# Editing a minibinder against the MazG nucleotide pyrophosphohydrolase domain

The target is the MazG nucleotide pyrophosphohydrolase domain from Pseudomonadota.

Target sequence: MEMKERQQIQYEHDMKNHFDILSLSRLDRLKHYGLHFAKYAGRFARGREEIKSRNDTLVDAFLVALSTANALNQKLPEEVALIGDIPSELAFTDYAGRFADACEKIDHLEEFRSIALDANAAIMDWILRSGMAQGVDLDTLAEERRKQLSRRAVYAPGS

Starting binder sequence: GIKVEYAPGMSPEDQLALLYRATLAQLERENGVPPGAALDDDDEEYEALPPEFQERRARLQEIFYQAMKSGEPLDPASLHRAVFGQ

A model of the two together, with the target as the first chain:
């Protein structure tokens, strides 16, 4: 699936299911995404002690990185920068921290955009490389995860 | 009811966002739900929220999705009746 299509699918999902997030200012949305990346870095660091599977965390990070790109008006790269070794969880933590640095600069009325763009692109690249290394179909898992999340927005008459 | 004040020149999109935030905040307060609890990606924590909150939040979400698609403005009184049953 092309990255442009992935971003469009995520935008439509967010409009339908997550107006709680989309109704926030752009700056508040970016901070929200930064907190989620830090949460996911914590899940990856716990490893086998974490209740959620690594793939569940990877998919959640994938969706958030797409939503972040949409909030930044970013066109994420179609291809991974490197193909090779399995990316370390410490590298993900570094990228999440760099995104948090951008969020702090927002509060300081400083230039933040290039830092946020680079961090989110590195996060997505890490996610794609991790999926490839583990033989994970991220698009299929993302579709399944979106269906789960969509249940929060469905009013079922007679329930 | 839900009371909002729109700034002069506020875009229709910003008006929708403000109305959504005000309505959600009231729904959170009435159900004893912490602000932003619906944003949790942990399904177990979301499903533990009061059933009435989950139902009304789902209704709120659907109303705003349809308004965004149609471009039609939302009347706060009609919204309040649709979400809170009043």

Every structure and effect on binding described here is a prediction model's presumably reasonable guess, and none has been measured.

## Round 1

Q: The starting design is the first reference, the design an edit has to beat. Its Arg57, in helix 3, forms a salt bridge with target Asp20 and hydrogen bonds to the target backbone at Asn17 and Arg152. What does Arg57Ile do?

A: Predicted affinity is far lower, and the edit is dropped. The model can no longer place the binder reliably, probably because isoleucine offers neither arginine's charge nor its hydrogen bonds.

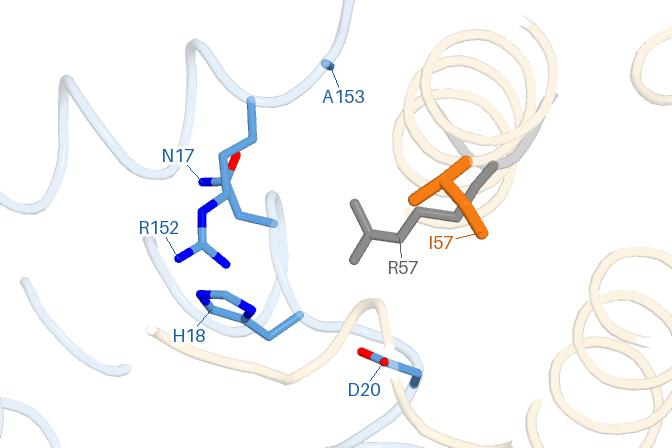
Arg57Ile, with the old side chain in gray, the new one in orange, and target residues including Asn17, Asp20 and Arg152 in blue. The close-ups each come from a single predicted structure, whose polar contacts are dashed; some don't hold up in repeat predictions, and the text doesn't count them.

## Round 2

Q: Binder loop residue Asp40 pairs with target Lys39, and its backbone hydrogen bonds to target Arg152. Binder Ala58, in helix 3, rests against target Ala153. How does Asp40Trp+Ala58Trp fare?

A: By the model, this design is much less likely to bind, so the reference stays. No convincing bound arrangement emerges. Crowding by tryptophan is a plausible cause, though this round cannot say at which position.

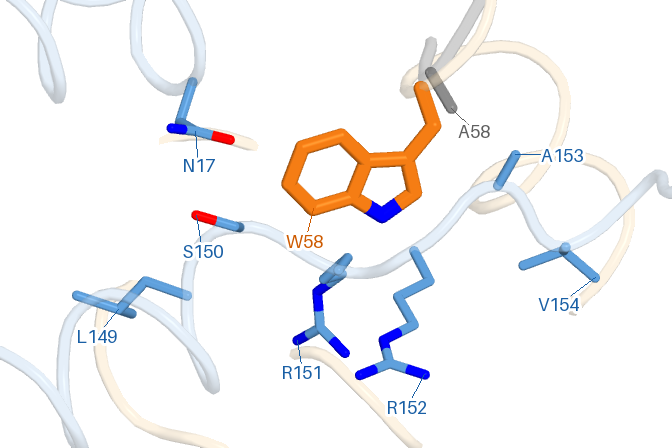
Ala58Trp, shown with target Asn17 and the stretch from Leu149 to Val154.

## Round 3

Q: Phe64, in the binder's helix 3, lies against target Phe19. What follows when Phe64Asn replaces its ring with a small amide?

A: Predicted affinity is higher, and this design becomes the reference. Asn64 still touches target Phe19, which binder Ala17 now reaches too, while binder Tyr20 loses contact with target Ser23. A smaller side chain may let the binder settle differently around Phe19.

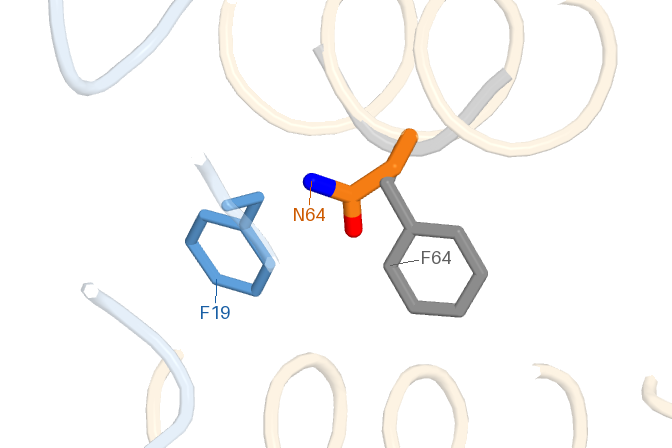
Phe64Asn beside target Phe19.

## Round 4

Q: Binder Tyr46, in helix 2, leans on target Arg152, and binder Met68, in helix 3, meets target Met15 and Phe19. What comes of Tyr46Ala+Met68Leu?

A: The pair lowers predicted affinity and is set aside. Leu68 keeps both partners, but Ala46 makes no lasting contact. The binder's loop also trades packing against target His32 and His36 for new polar contacts. Losing the tyrosine ring is the likelier cause, although neither edit is isolated.

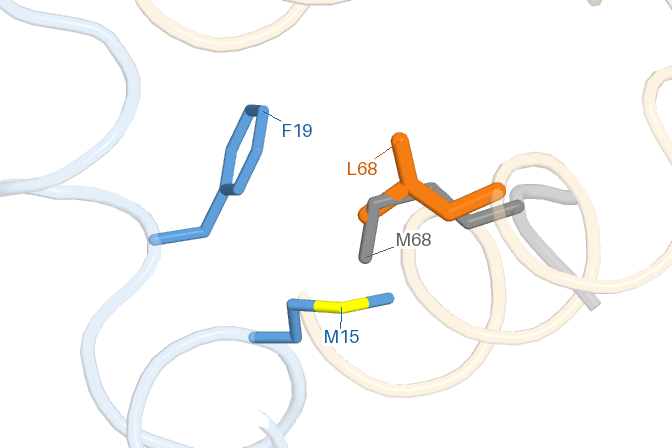
Met68Leu with target Met15 and Phe19.

## Round 5

Q: Met68Trp puts a large ring where the binder's methionine touches target Met15 and Phe19. Does the prediction move?

A: Predicted affinity is about the same, and the reference keeps Met68. Trp68 touches Met15 but not Phe19, and binder Tyr65 gains a hydrogen bond to target Glu12. These changes may offset each other, or may each matter little.

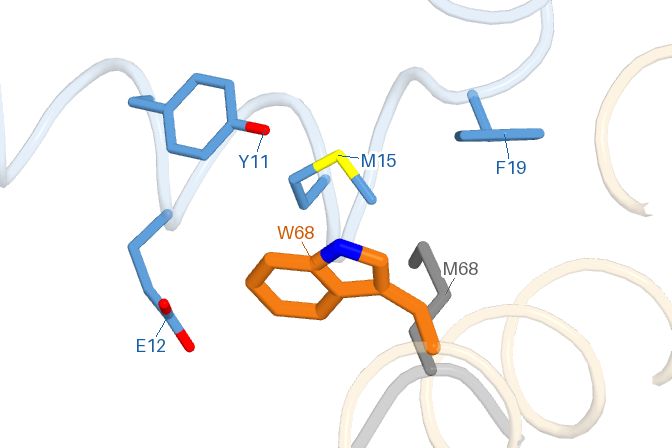
Met68Trp with target Tyr11, Glu12, Met15 and Phe19.

## Round 6

Q: Binder Leu24, in helix 1, sits against target Asp20. What happens with Leu24His?

A: The binder is far less likely to bind, by the model, and the edit is discarded. Its placement on the target becomes too uncertain for contacts to be read. Perhaps a rigid, polar ring fits poorly where leucine packed, disturbing the binder residues that gather around Asp20.

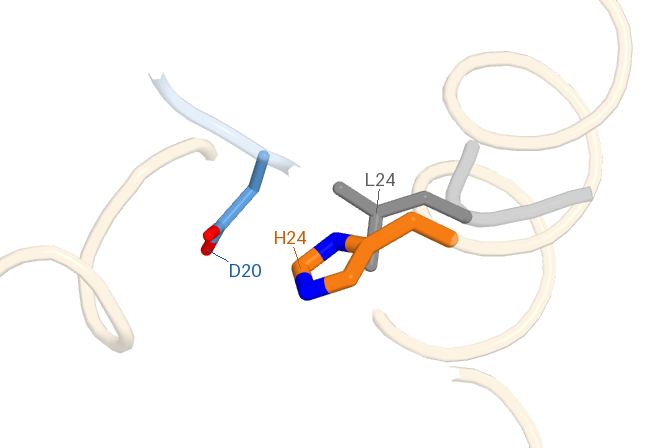
Leu24His beside target Asp20.

## Round 7

Q: Binder Leu24 still touches target Asp20. Binder Gln61, in helix 3, now contacts target Lys16, Asn17 and Phe19, and hydrogen bonds to the Phe19 backbone. How does Leu24Met+Gln61Leu compare with the reference?

A: It has higher predicted affinity, and both edits are carried forward. Met24 only grazes Asp20, while Leu61 gives up the hydrogen bond and nestles among target Asn17, Phe19 and Ala153. Binder Arg21 shifts its hydrogen bond to the backbone of target Ser23, and binder Arg57 loses its bond to the backbone of target Arg152.

Leucine may suit the nonpolar surfaces of Phe19 and Ala153 better than glutamine does, but the gain cannot be assigned to either edit alone.

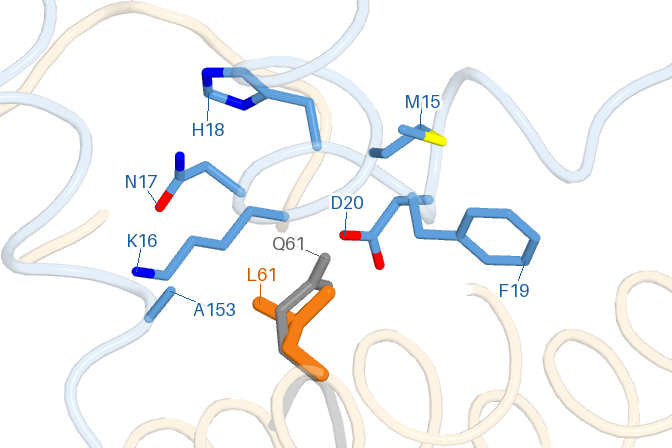
Gln61Leu among target residues including Lys16, Asn17, Phe19 and Ala153.

## Round 8

Q: Glu55, in the binder's helix 3, makes only glancing contact with target Tyr155. What is the effect of the shorter, neutral side chain in Glu55Asn?

A: By the model, the design is more likely to bind, and it becomes the reference. Asn55 lies against target Tyr155 and Ala156 and hydrogen bonds to the Ala156 backbone. The amide probably helps hold this target loop. Elsewhere, binder Tyr20 regains target Ser23 and binder Asp41 packs against target Tyr40, while binder Ala17 leaves target Phe19.

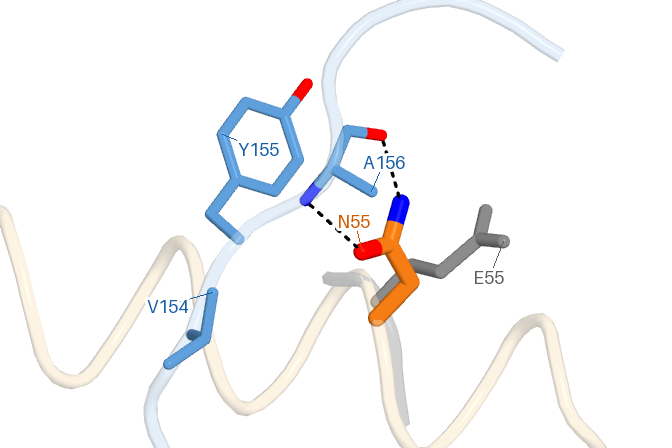
Glu55Asn with target Val154, Tyr155 and Ala156.

## Round 9

Q: Ala38, in the binder's loop, just brushes target Asp20 and Arg152. What does Ala38His bring?

A: Predicted affinity is lower, so Ala38 stays. His38 touches Asp20 and hydrogen bonds to it, while binder Leu39 loses target His32. The new bond may not repay the disturbance to the loop, especially as Asp20 already has polar partners in binder Tyr20 and Arg57.

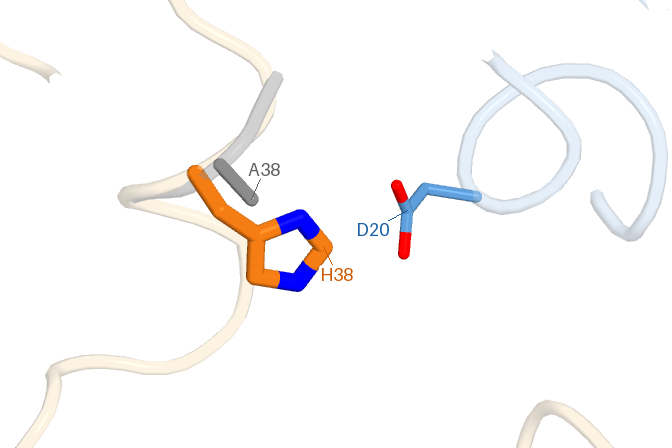
Ala38His beside target Asp20.

## Round 10

Q: Binder Ala17, in helix 1, touches target Ser23, and binder Tyr65, in helix 3, lies across target Met15 and Lys16. Where does Ala17Leu+Tyr65His leave the design?

A: It is less likely to bind, by the model, and neither edit is kept. Leu17 adds contact with target Phe19, but His65 retains only Lys16, and binder Tyr20 loses Ser23. Either reduced cover of Met15 or crowding by the leucine could be responsible.

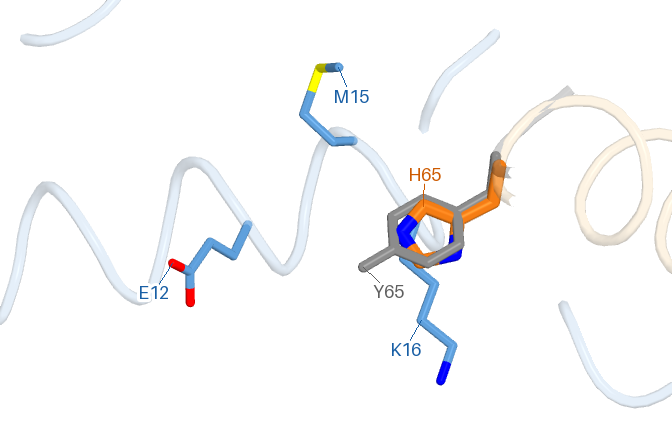
Tyr65His with target Glu12, Met15 and Lys16.

## Round 11

Q: Binder Ala58 now sits against target Ala153, Val154 and Tyr155. What happens when Ala58Val adds two methyl groups?

A: Predicted affinity is far lower, and the reference stands. Val58 touches the same residues, and new hydrogen bonds even form to target Arg152 and Tyr155. However, the binder's loop loses the salt bridge from Asp40 to target Lys39, along with packing against target His32 and Tyr40.

The branched side chain may act as a wedge that shifts the binder. A tight space here would also fit the tryptophan result in round 2.

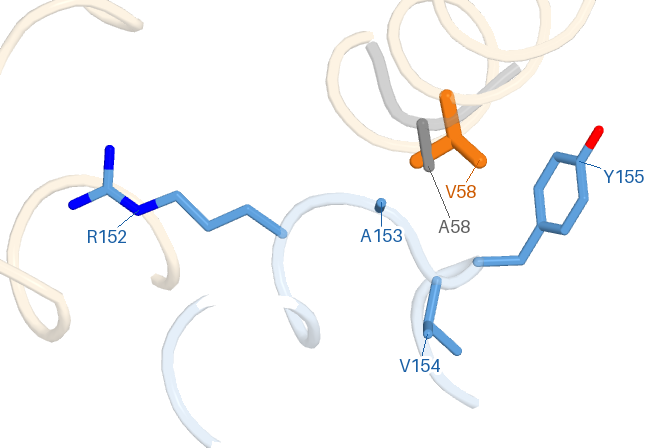
Ala58Val with target Arg152, Ala153, Val154 and Tyr155.

## Round 12

Q: Asp43, in the binder's helix 2, forms salt bridges with target Arg145 and Arg152. How does the model respond to Asp43Arg?

A: It finds the design much less likely to bind, and the edit is dropped. Arg43 merely skims Arg152, its position's salt bridges are gone, and binder Asp40 loses its pairing with target Lys39. A positive charge facing the target's arginines probably turns attraction into repulsion.

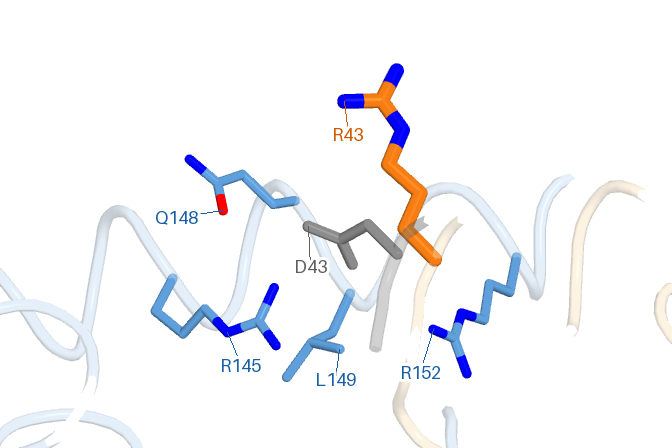
Asp43Arg with target Arg145, Gln148, Leu149 and Arg152.

## Round 13

Q: Met68Val shortens the binder side chain that meets target Met15 and Phe19. What is the result?

A: Predicted affinity is essentially unchanged, and Met68 remains. Val68 keeps Met15 and loses Phe19, as tryptophan did. Since both a larger and a smaller residue are tolerated, reaching Phe19 from here seems dispensable. That strengthens the suspicion that Tyr46Ala caused the drop in round 4.

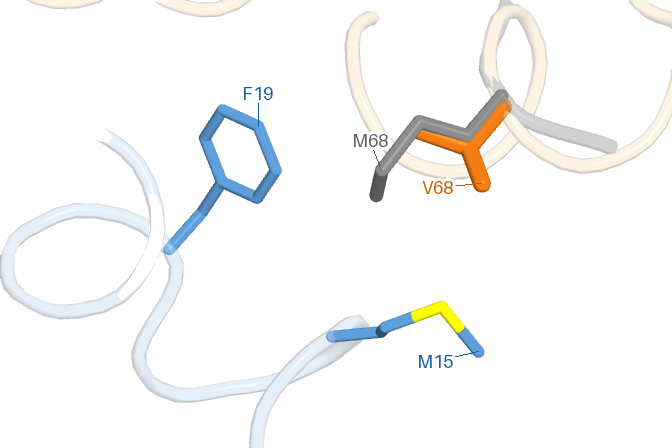
Met68Val with target Met15 and Phe19.

## Round 14

Q: Asp43His puts a mostly neutral ring in place of the binder acid that pairs with target Arg145 and Arg152. How does it fare?

A: Predicted affinity is lower, and the reference keeps Asp43. His43 touches target Gln148 and neither arginine. The loss is smaller than with Asp43Arg, which suggests that removing the negative charge is costly and reversing it is costlier.

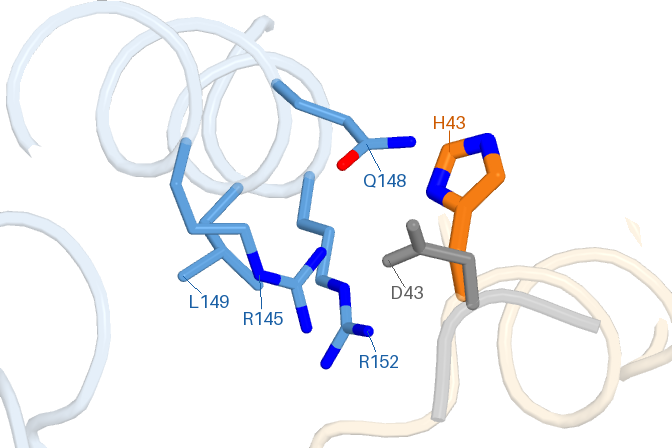
Asp43His with target Arg145, Gln148, Leu149 and Arg152.

## Round 15

Q: Binder loop residue Leu39 fits against target Asp20, Ile21 and His32. What does Leu39Ala change?

A: By the model, the design is about as likely to bind as before, and the edit is not adopted. Ala39 reaches only Ile21. Leucine's other contacts apparently add little, perhaps because nearby charged residues do more to hold the loop on the target.

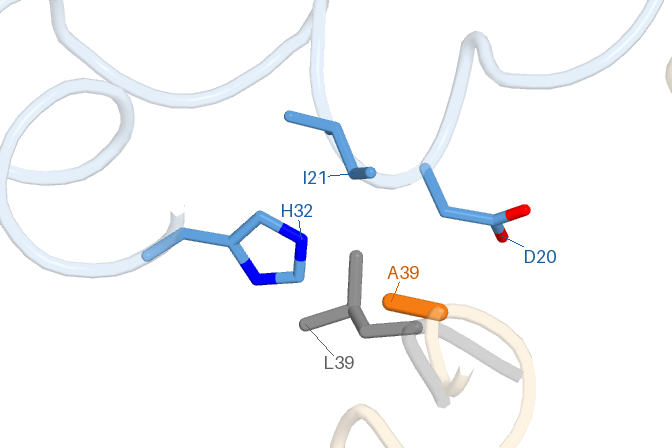
Leu39Ala with target Asp20, Ile21 and His32.

## Round 16

Q: Binder Asp40 has a salt bridge to target Lys39 and a backbone hydrogen bond to target Arg152. What follows from Asp40Thr?

A: Predicted affinity holds roughly level, leaving the reference as it is. Thr40 keeps the backbone bond without the salt bridge, and binder Asp41 loses its own backbone bond to Arg152. The bridge may be expendable because Asp41 also pairs with Lys39. Losing this charge is therefore unlikely to explain round 2 by itself.

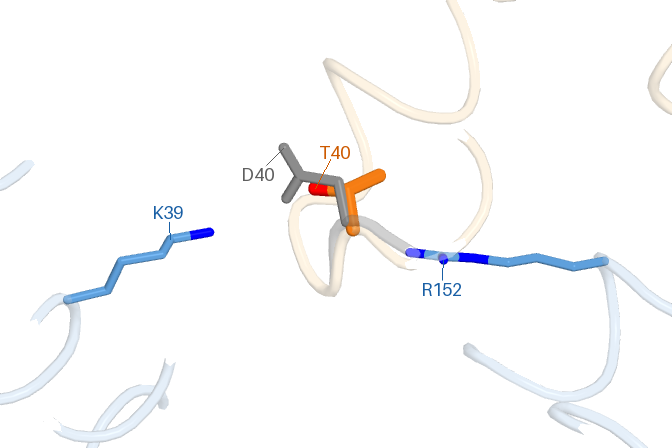
Asp40Thr with target Lys39 and Arg152.

## Round 17

Q: Arg59, in the binder's helix 3, lies along target Tyr155. What does Arg59Gln do?

A: It makes no clear difference to predicted affinity, so Arg59 stays. Gln59 keeps the contact and adds a hydrogen bond to Tyr155, while the binder's loop loses some packing against target His32 and Tyr40. Either long polar side chain seems able to serve here, charged or not.

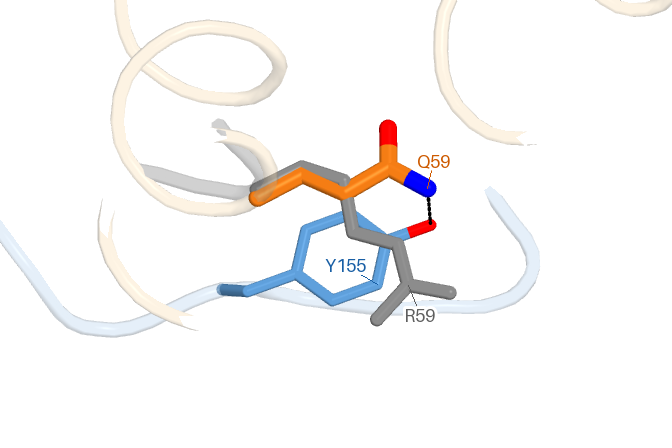
Arg59Gln beside target Tyr155.

## Round 18

Q: Binder Leu39 touches target Asp20, Ile21 and His32, and binder Asn64 touches target Phe19. How does Leu39Met+Asn64His compare?

A: The model finds it about equally likely to bind, and the reference is retained. Met39 keeps leucine's partners and adds the target's Leu24, while His64 stays against Phe19. Both positions appear to allow some variety, although opposing effects could be cancelling.

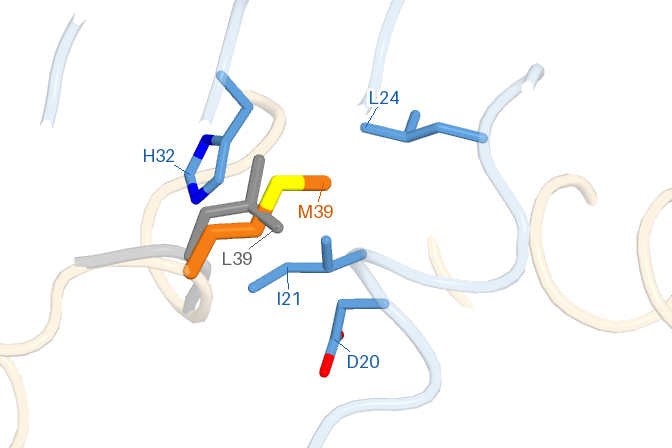
Leu39Met with target Asp20, Ile21, Leu24 and His32.

## The final design

The best design is the reference from round 8, carrying Leu24Met+Glu55Asn+Gln61Leu+Phe64Asn. Its predicted affinity is far higher than that of the start, and the model is confident of its interface.

Final binder sequence: GIKVEYAPGMSPEDQLALLYRATMAQLERENGVPPGAALDDDDEEYEALPPEFQNRRARLLEINYQAMKSGEPLDPASLHRAVFGQ

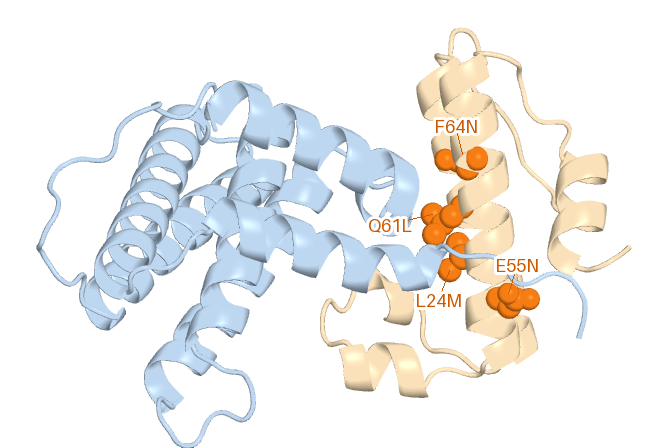
The whole final complex, with the target in pale blue, the binder in pale orange and the side chains that differ from the start as orange spheres.

## What this target wants from a binder

The predictions favor matched charges at the main anchors: binder Arg57 against target Asp20, and binder Asp43 against target Arg145 and Arg152. Binder Tyr46 probably supports the latter patch. Binder Asp41, paired with target Lys39 and Arg43, and binder Tyr20, against target Phe19 and Asp20, also look central, though neither is tested.

Along the binder's helix 3, the model favors a neutral amide at 55 to meet the backbone of target Ala156, and a tiny alanine at 58. Beside target Phe19, it prefers asparagine to phenylalanine at binder position 64, and favors nonpolar Leu61 together with Met24 in helix 1. Binder positions 39, 40, 59 and 68 are more forgiving.

The predictions argue against removing the charge at binder position 43 or 57, adding bulk at 58, placing histidine at 24 or 38, and combining Leu17 with His65. Added contacts alone do not raise predicted affinity, and appear to help only when the new side chain suits the space and charge around it.